The target was sialate O-acetylesterase from Alistipes sp. AF48-12, or possibly one domain of it. The site consisted mostly of loops, with a short helical stretch and a few strand residues, and it offered both nonpolar side chains and exposed backbone groups.

Target sequence: MHDVYGFKDIVRSSPLLDGVEYRDGAAVLTFRETADGLSSGDGKPLSGFSVAGEDRRFHPATATVNPDGVGVTVRSEAVPSPVAVRYGWANFTREANLVNSAGLPAAPFRTDEWPLPTDDDL

The starting design was a 74-residue minibinder that met the site mainly through its first two helices and the loop after them.

Starting sequence: HPPPPVTEEEMEAYRNQARKLRRVLRARVRGMSPSAARRLMRAQAEDFVEIARRQGFRGLSERQIREIIDIIVQ

The two are predicted to dock like this:
């Protein structure tokens, strides 16, 4: 990364997904590059998350920043045993709003490698 | 083996986050010289694209990467 301006707070990375664990009916995400912690940035609840179980059907999910400021716990009542999580992805989610304390938004991601439905809809 | 190409829905997700990043950066660079602002916005755009390549939807083409960067630096 270019450090062209020499200011720490100006030249920071966007949040980077570091890991995921599935337990207790939730997906627990861990991020790097969180600065002083993750938030929604707009004061609204976190949005833009979805989860799927073994049936590979994604449902909108609720998400909460964990007390450590670097984790996000994601769950849906429709998905008691999640095995995949997506962020910034269409259809059943509101606008994605995850940021770090520098205000930098997370890029879209998914933890699954399942085929996407738009490839072979015909 | 090359990764499969990014779909239009995936690309639209990147465009949405790129527009949010642009808005944040434009607010942050108010009062900076034009050249300093441009350098900062470019550096942040390149970081965003690098993260997108590493963690997310693989298969972004060079054209798609340039489009994402162009959105951010406008």
């Amino acid at each position: 990364m270019h450090d062209v301006y020499g200011f720490k707070d100006i030249v920071r990375s966007s949040p980077l997904l570091d890991g995921v664990e599935y337990r207790d009916g939730a997906a627990v995400l861990t991020f790097r590059e969180t600065a002083d912690g993750l938030s929604s940035g707009d004061g609204k609840p976190l949005s833009g998350f979805s989860v799927a179980g073994e049936d590979r059907r994604f449902h909108p999910a609720t998400a909460t920043v964990n007390p450590d400021g670097v984790g996000v716990t994601v769950r849906s009542e429709a998905v008691p045993s999640p095995v995949a999580v997506r962020y910034g992805w269409a259809n059943f989610t509101r606008e994605a709003n995850l940021v770090n304390s520098a205000g930098l938004p997370a890029a879209p991601f998914r933890t699954d490698e399942w085929p996407l439905p738009t490839d072979d809809d015909l | 083996h090359p990764p499969p190409p990014v779909t239009e829905e995936e690309m639209e997700a990147y465009r949405n986050q790129a527009r949010k990043l642009r808005r944040v950066l434009r607010a942050r660079v108010r009062g900076m010289s034009p050249s300093a602002a441009r350098r900062l916005m470019r550096a942040q755009a390149e970081d965003f694209v690098e993260i997108a390549r590493r963690q997310g939807f693989r298969g972004l083409s060079e054209r798609q990467i340039r489009e994402i960067i162009d959105i951010i630096v406008q």

All structures and binding effects described here were predicted by computation, and none was measured in a laboratory. Each mutant was made from the running best and compared with it. Target residues are labelled as such, and all others belong to the binder.

## Mutant 1: K20V+R28L+F57M

In helix 1, K20 and R28 hydrogen-bonded to the target backbone at A96 and A102, respectively, while loop residue F57 lay against target W89 and R110.

Computed binding went down sharply, and no reliable bound structure emerged. Valine and leucine side chains cannot donate hydrogen bonds, a plausible cost, but the three mutations could not be judged separately.

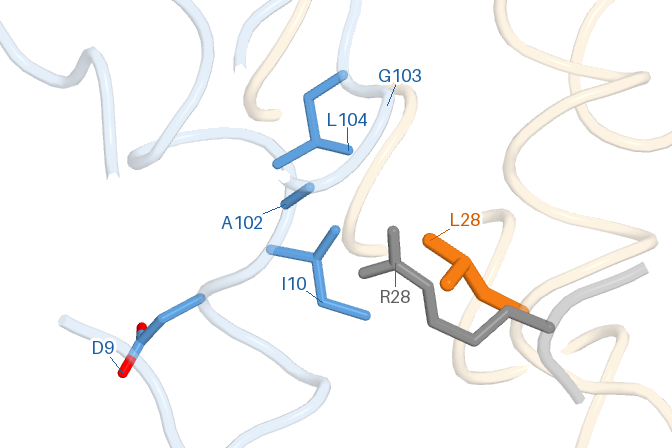
R28L is shown near target D9, I10 and A102, with the old side chain gray, the new one orange and target residues blue. In every panel, a dashed line is a polar contact in that particular model; the text counts only contacts that most of the models share.

## Mutant 2: Y14T+R28H+I51L

Y14 in helix 1 rested on target P108, R28 bonded to the backbone of target A102, and I51 in helix 2 touched target S14 and L16.

Computed binding went down, and the binder's placement was uncertain. Losing a ring at 14 or reach at 28 may have mattered, as may the altered branching at 51.

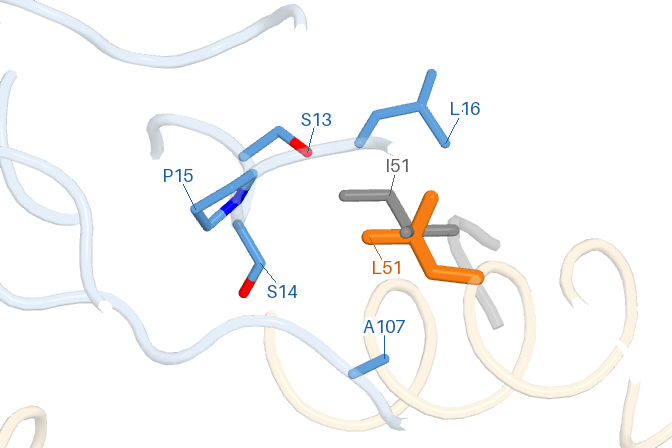
I51L is shown near target S14 and L16.

## Mutant 3: Y14F

This mutation removed only the hydroxyl from the ring lying on target P108.

Computed binding went up, and Y14F was carried forward. F14 kept the proline contact. Elsewhere, K20, M32 and F48 gained packing against target P105, F7 and S14, respectively, while D47 lost some contacts. Aromatic rings stack well on proline, and the hydroxyl may have been a burden without a bonding partner.

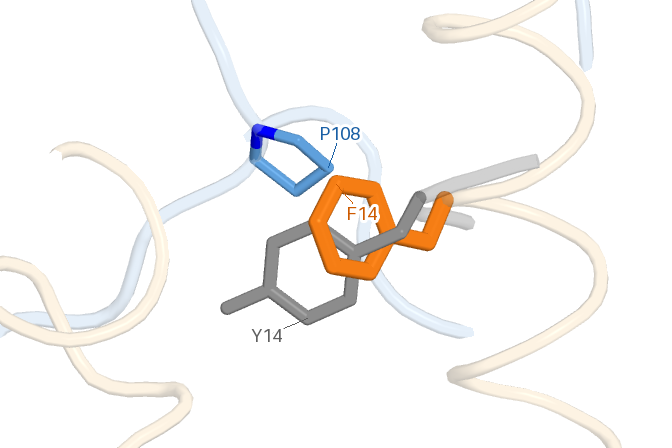
Y14F is shown beside target P108.

## Mutant 4: E9R+L21G+A52E

In helix 1, E9 grazed target A90 and N91, and L21 sat on target P105. A52 in helix 2 lightly brushed target A107 and P108.

The result was a steep drop in computed binding, with no dependable model of the complex. Glycine removes packing and destabilizes helices, making L21G a reasonable suspect, although either new charge could have contributed.

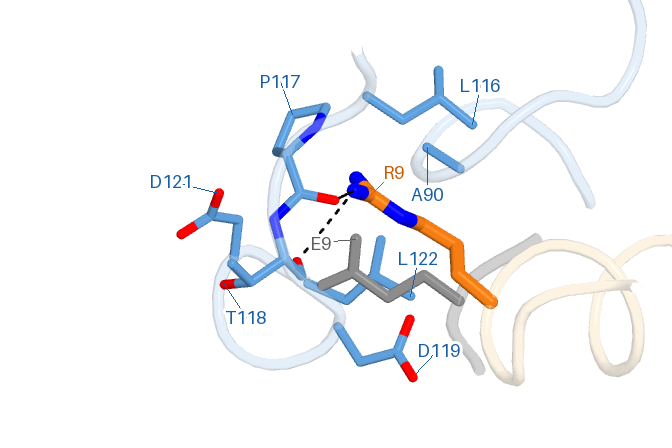
E9R is shown near target A90, L116 and D119.

## Mutant 5: Q17E

Q17 in helix 1 hydrogen-bonded to the backbone of target A106 and leaned on target P108.

With glutamate there, computed binding went down. The packing survived, but the hydrogen bond vanished, as did K20's contact with target P105. Glutamine's amide can donate to a backbone carbonyl, whereas the similarly shaped carboxylate cannot, which probably explained the loss.

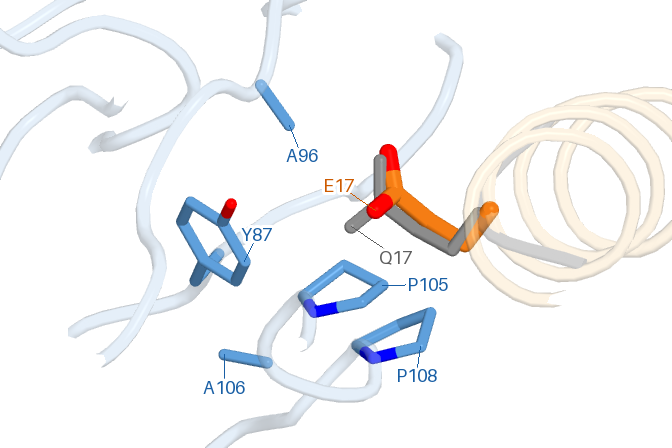
Q17E is shown near target A106 and P108.

## Mutant 6: E10I

E10 in helix 1 both touched and hydrogen-bonded to target W89.

Computed binding stayed about level, and the running best was retained. I10 kept the packing without the bond. New contacts with target T93 and T118 may have offset losses at M32 and F48.

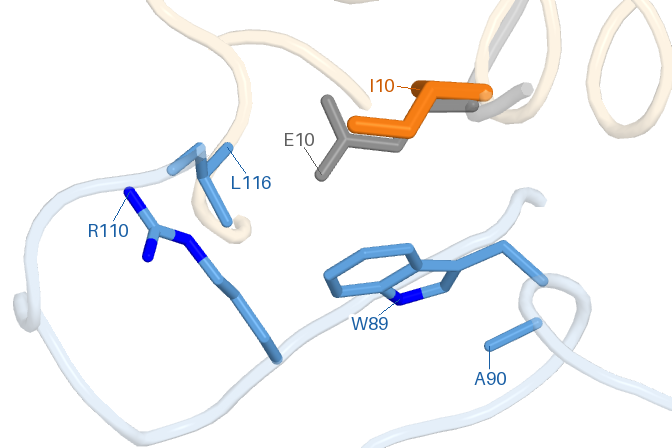
E10I is shown near target W89 and R110.

## Mutant 7: N16R+R28K+A36L

N16 in helix 1 only skimmed target R94, R28 bonded to the backbone of target A102, and A36 in helix 2 had no lasting partner.

Together these sent computed binding up, and all three joined the running best. K28 preserved the backbone bond, R16 brushed target A90 and T93, and L36 just reached target F7. Such faint new contacts did not explain the gain or single out a mutation.

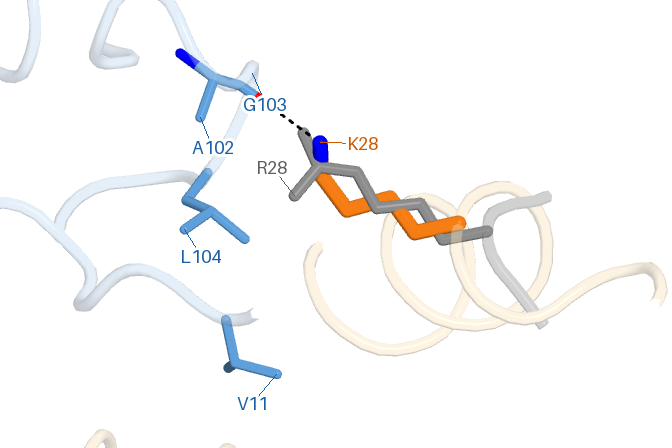
R28K is shown near target A102 and L104.

## Mutant 8: F48W+Q55N

F48 in helix 2 covered target S14 and P105 through A107. Loop residue Q55 hydrogen-bonded to the backbone of target L17 and A107, touched target F109, and paired backbone to backbone with target R110.

Computed binding went up markedly, and both mutations were kept. W48 hydrogen-bonded to the backbone of target P105 and spread over target A106 through P108. N55 retained the bonds to target L17 and R110 and now nestled against that leucine, while F57 gained packing on target R110. Tryptophan combines a broad face with a ring NH donor, and the shorter amide may have allowed a closer fit, but their shares were unresolved.

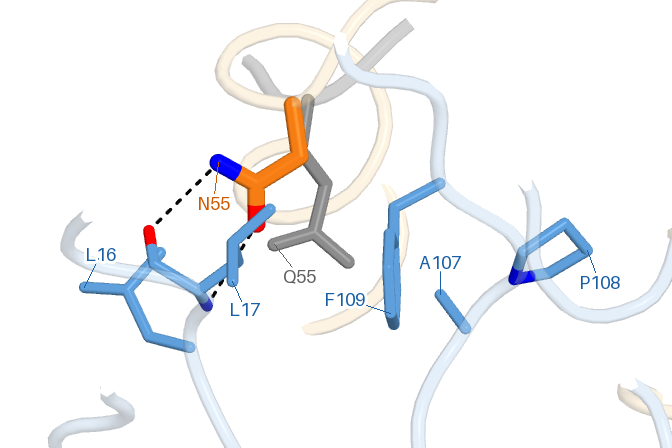
Q55N is shown near target L17, A107 and F109.

## Mutant 9: L36F+I51V

In the running best, L36 touched target H2, and I51 spanned target S14 and L16.

Computed binding went down a long way. F36 found no stable partner, V51 reached only target L16, and R58 lost its salt bridge to target E113. The ring may have fitted poorly, or valine may have been too short.

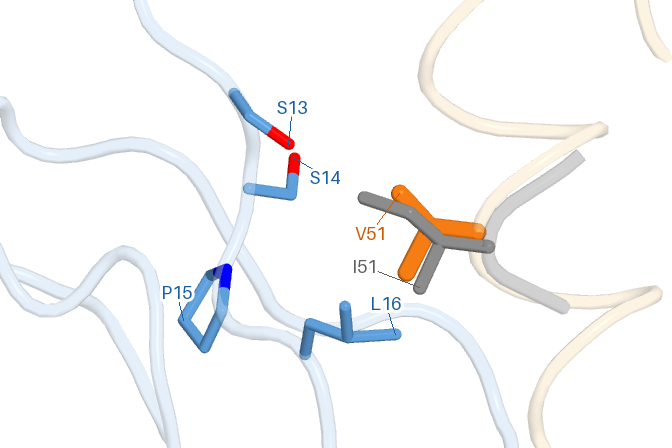
I51V is shown near target S14 and L16.

## Mutant 10: I51Y+F57V

I51 lay on target S14 and L16, while F57 sat among target W89, P108, F109 and R110.

A large fall in computed binding followed. Y51 touched only target L16, V57 touched only target W89, and E10 lost a salt bridge that the running best made with target R110. Valine probably underfilled the ring's space, though tyrosine's bulk may also have interfered.

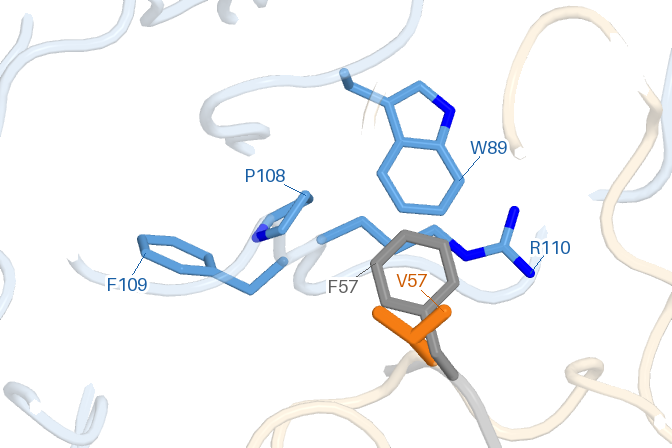
F57V is shown near target W89, P108, F109 and R110.

## Mutant 11: K28R+N55D

By now K28 lay against target G6 and D9, forming a salt bridge with the latter and bonding to the backbone of target A102. N55 engaged target L17 and R110.

Computed binding went down heavily. R28 merely touched target I10, and D55 kept the backbone pairing with target R110 but lost target L17. Aspartate lacks the amide donor, a likely cost. Arginine had bonded to target A102 in earlier designs, so its failure to do so here may have depended on context.

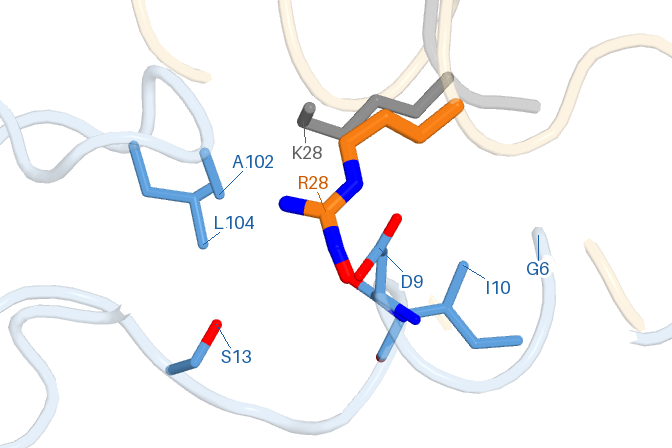
K28R is shown near target D9, I10 and A102.

## Mutant 12: L40F+N55I

L40 in helix 2 rested on target F7 and I10, and N55 bonded to the backbone of target L17.

This pair drove computed binding far down and left the binding mode unresolved. Isoleucine could not supply a side-chain hydrogen bond, and phenylalanine may have crowded the target helix.

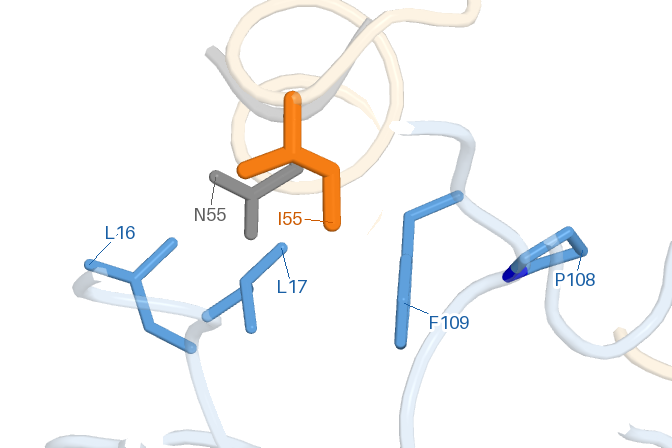
N55I is shown near target L16, L17 and F109.

## Mutant 13: W48E

W48 bonded to the backbone of target P105 and covered target A106 through P108.

This single change took computed binding down steeply. E48 hydrogen-bonded to target S14 but gave up all of tryptophan's contacts, and the salt bridges from E10 and K28 disappeared. A small charged group apparently could not replace a broad ring on this nonpolar loop.

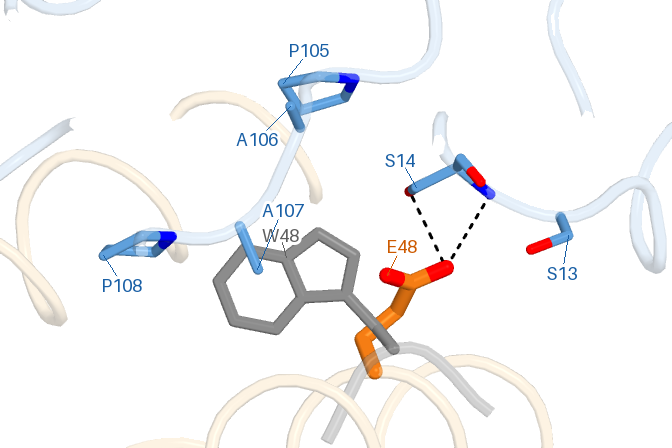
W48E is shown near target S14 and P105 through P108.

## Mutant 14: E9Y+F14Y

E9 made only glancing contact with target A90 and N91, and F14 sat on target P108.

Computed binding went down substantially. Y9 settled against target A90 and N91, and Y14 stayed on the proline, but the E10 salt bridge and L25's contact with target I10 were lost. The direction agreed with mutant 3's preference for phenylalanine, although Y9 may have added to the cost.

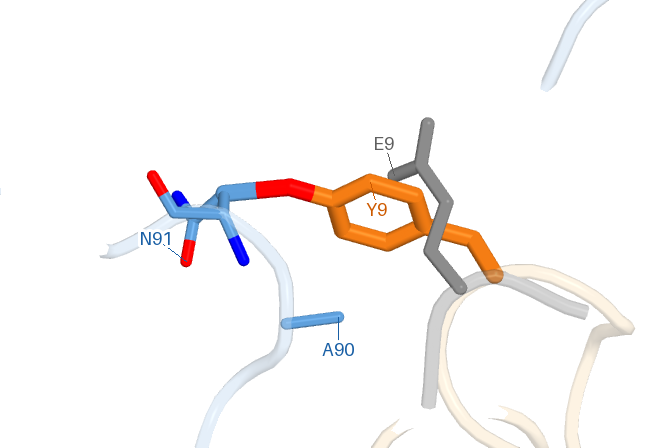
E9Y is shown beside target A90 and N91.

## Mutant 15: E10M

E10 touched and hydrogen-bonded to target W89, and it formed a salt bridge with target R110.

Methionine brought computed binding down. It lay against target W89 and P108 but made neither polar link, and the N55 side-chain bond and R58 salt bridge also went. E10I may have been neutral because that earlier design had no E10 salt bridge to lose.

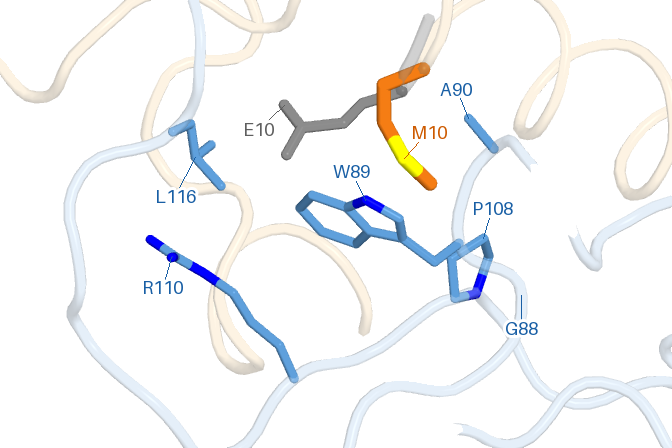
E10M is shown near target W89, P108 and R110.

## Mutant 16: R16N+W48F+N55Q

These mutations restored three starting residues. R16 skimmed target G88, A90 and T93, while W48 and N55 bonded to the target backbone at P105 and L17, respectively.

Computed binding went down by a wide margin. N16 had no lasting contact, F48 packed without a hydrogen bond, and Q55 kept its bond to target L17, while F57 lost target R110. Undoing mutant 8 was the likeliest cause, though R16N was not tested alone.

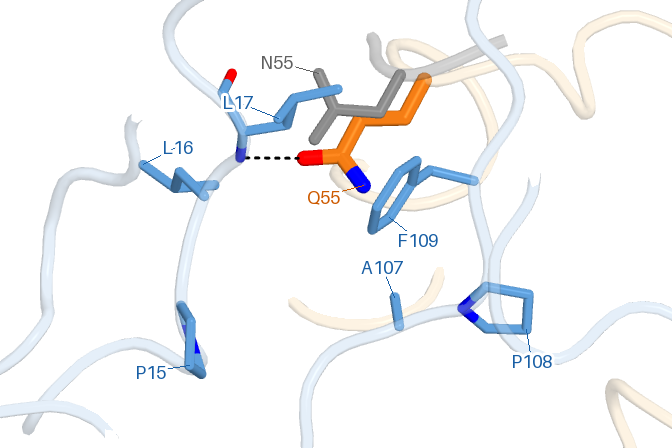
N55Q is shown near target L17 and F109.

## Mutant 17: E10Q+Q44L

E10 engaged target W89 and R110, and Q44 in helix 2 hydrogen-bonded to the backbone of target I10 and R12.

The drop in computed binding was large. Q10 only packed against target W89 and L116, L44 only against target V11, and K28 lost target D9. Removing polar anchors from both helices probably outweighed the new packing.

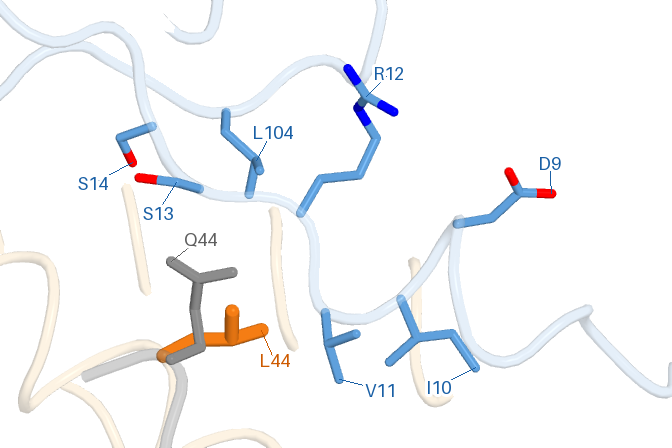
Q44L is shown near target I10, V11 and R12.

## Mutant 18: F14L

The ring of F14 lay on target P108.

With leucine, computed binding went down sharply. L14 still touched the proline, but E10 lost its salt bridge, W48 lost target A106 and I51 lost target S14. Being nonpolar was apparently not enough, and the flat ring may have helped seat both helices.

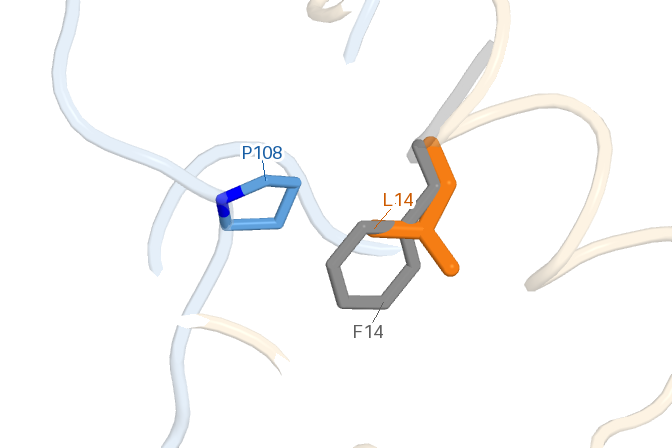
F14L is shown beside target P108.

## Mutant 19: Q17I+L25F+F57W

Q17 bonded to the backbone of target A106, L25 in helix 1 touched target I10, and F57 filled the space beside target W89 and P108 through R110.

Computed binding went far down, and no trustworthy complex was predicted. Isoleucine removed the donor that mutant 5 had suggested was useful, and either larger ring may have caused crowding.

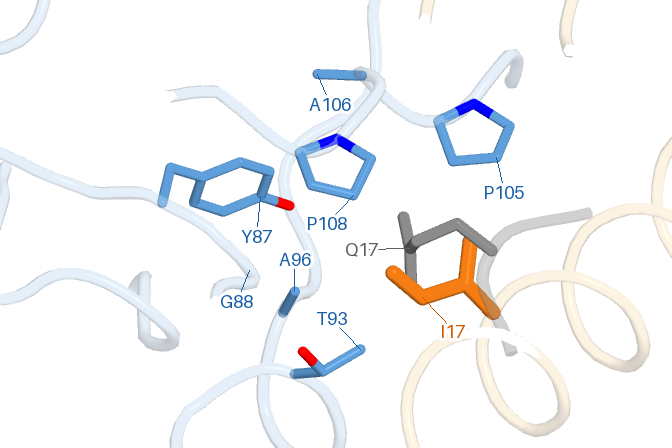
Q17I is shown near target A106 and P108.

## What the predictions favored

The best design overall was mutant 8, carrying Y14F+N16R+R28K+A36L+F48W+Q55N. Its computed binding was far above that of the start, and its interface was predicted with confidence.

Final sequence: HPPPPVTEEEMEAFRRQARKLRRVLRAKVRGMSPSLARRLMRAQAEDWVEIARRNGFRGLSERQIREIIDIIVQ

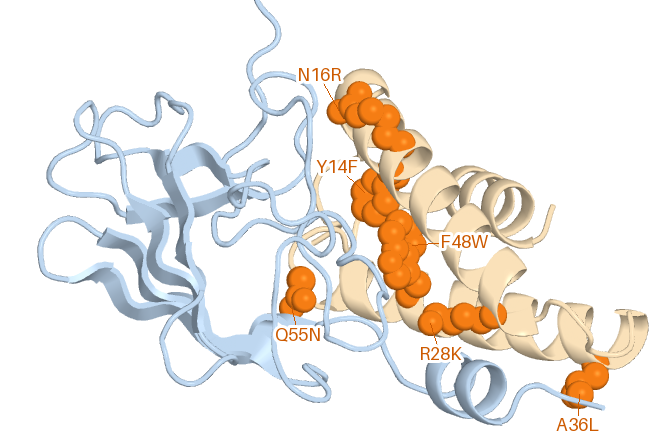
The final complex is shown with the target pale blue, the binder pale orange and side chains that differ from the start as orange spheres.

The predictions favored aromatic rings around the target loop from P105 to R110: phenylalanine at binder positions 14 and 57, and tryptophan at 48. They also favored side-chain donors facing the target backbone, at Q17, K20, K28, Q44, W48 and N55. Salt bridges joined E10, K28 and R58 to target R110, D9 and E113, respectively, and L21, L25, L40 and I51 supplied aliphatic packing.

Single mutations gave the firmest evidence, at positions 10, 14, 17 and 48, while the other preferences rested on combined mutations or modelled contacts. The predictions argued against putting acids in place of donors, shrinking the aromatic rings, adding a hydroxyl at 14, or trading established polar anchors for nonpolar bulk.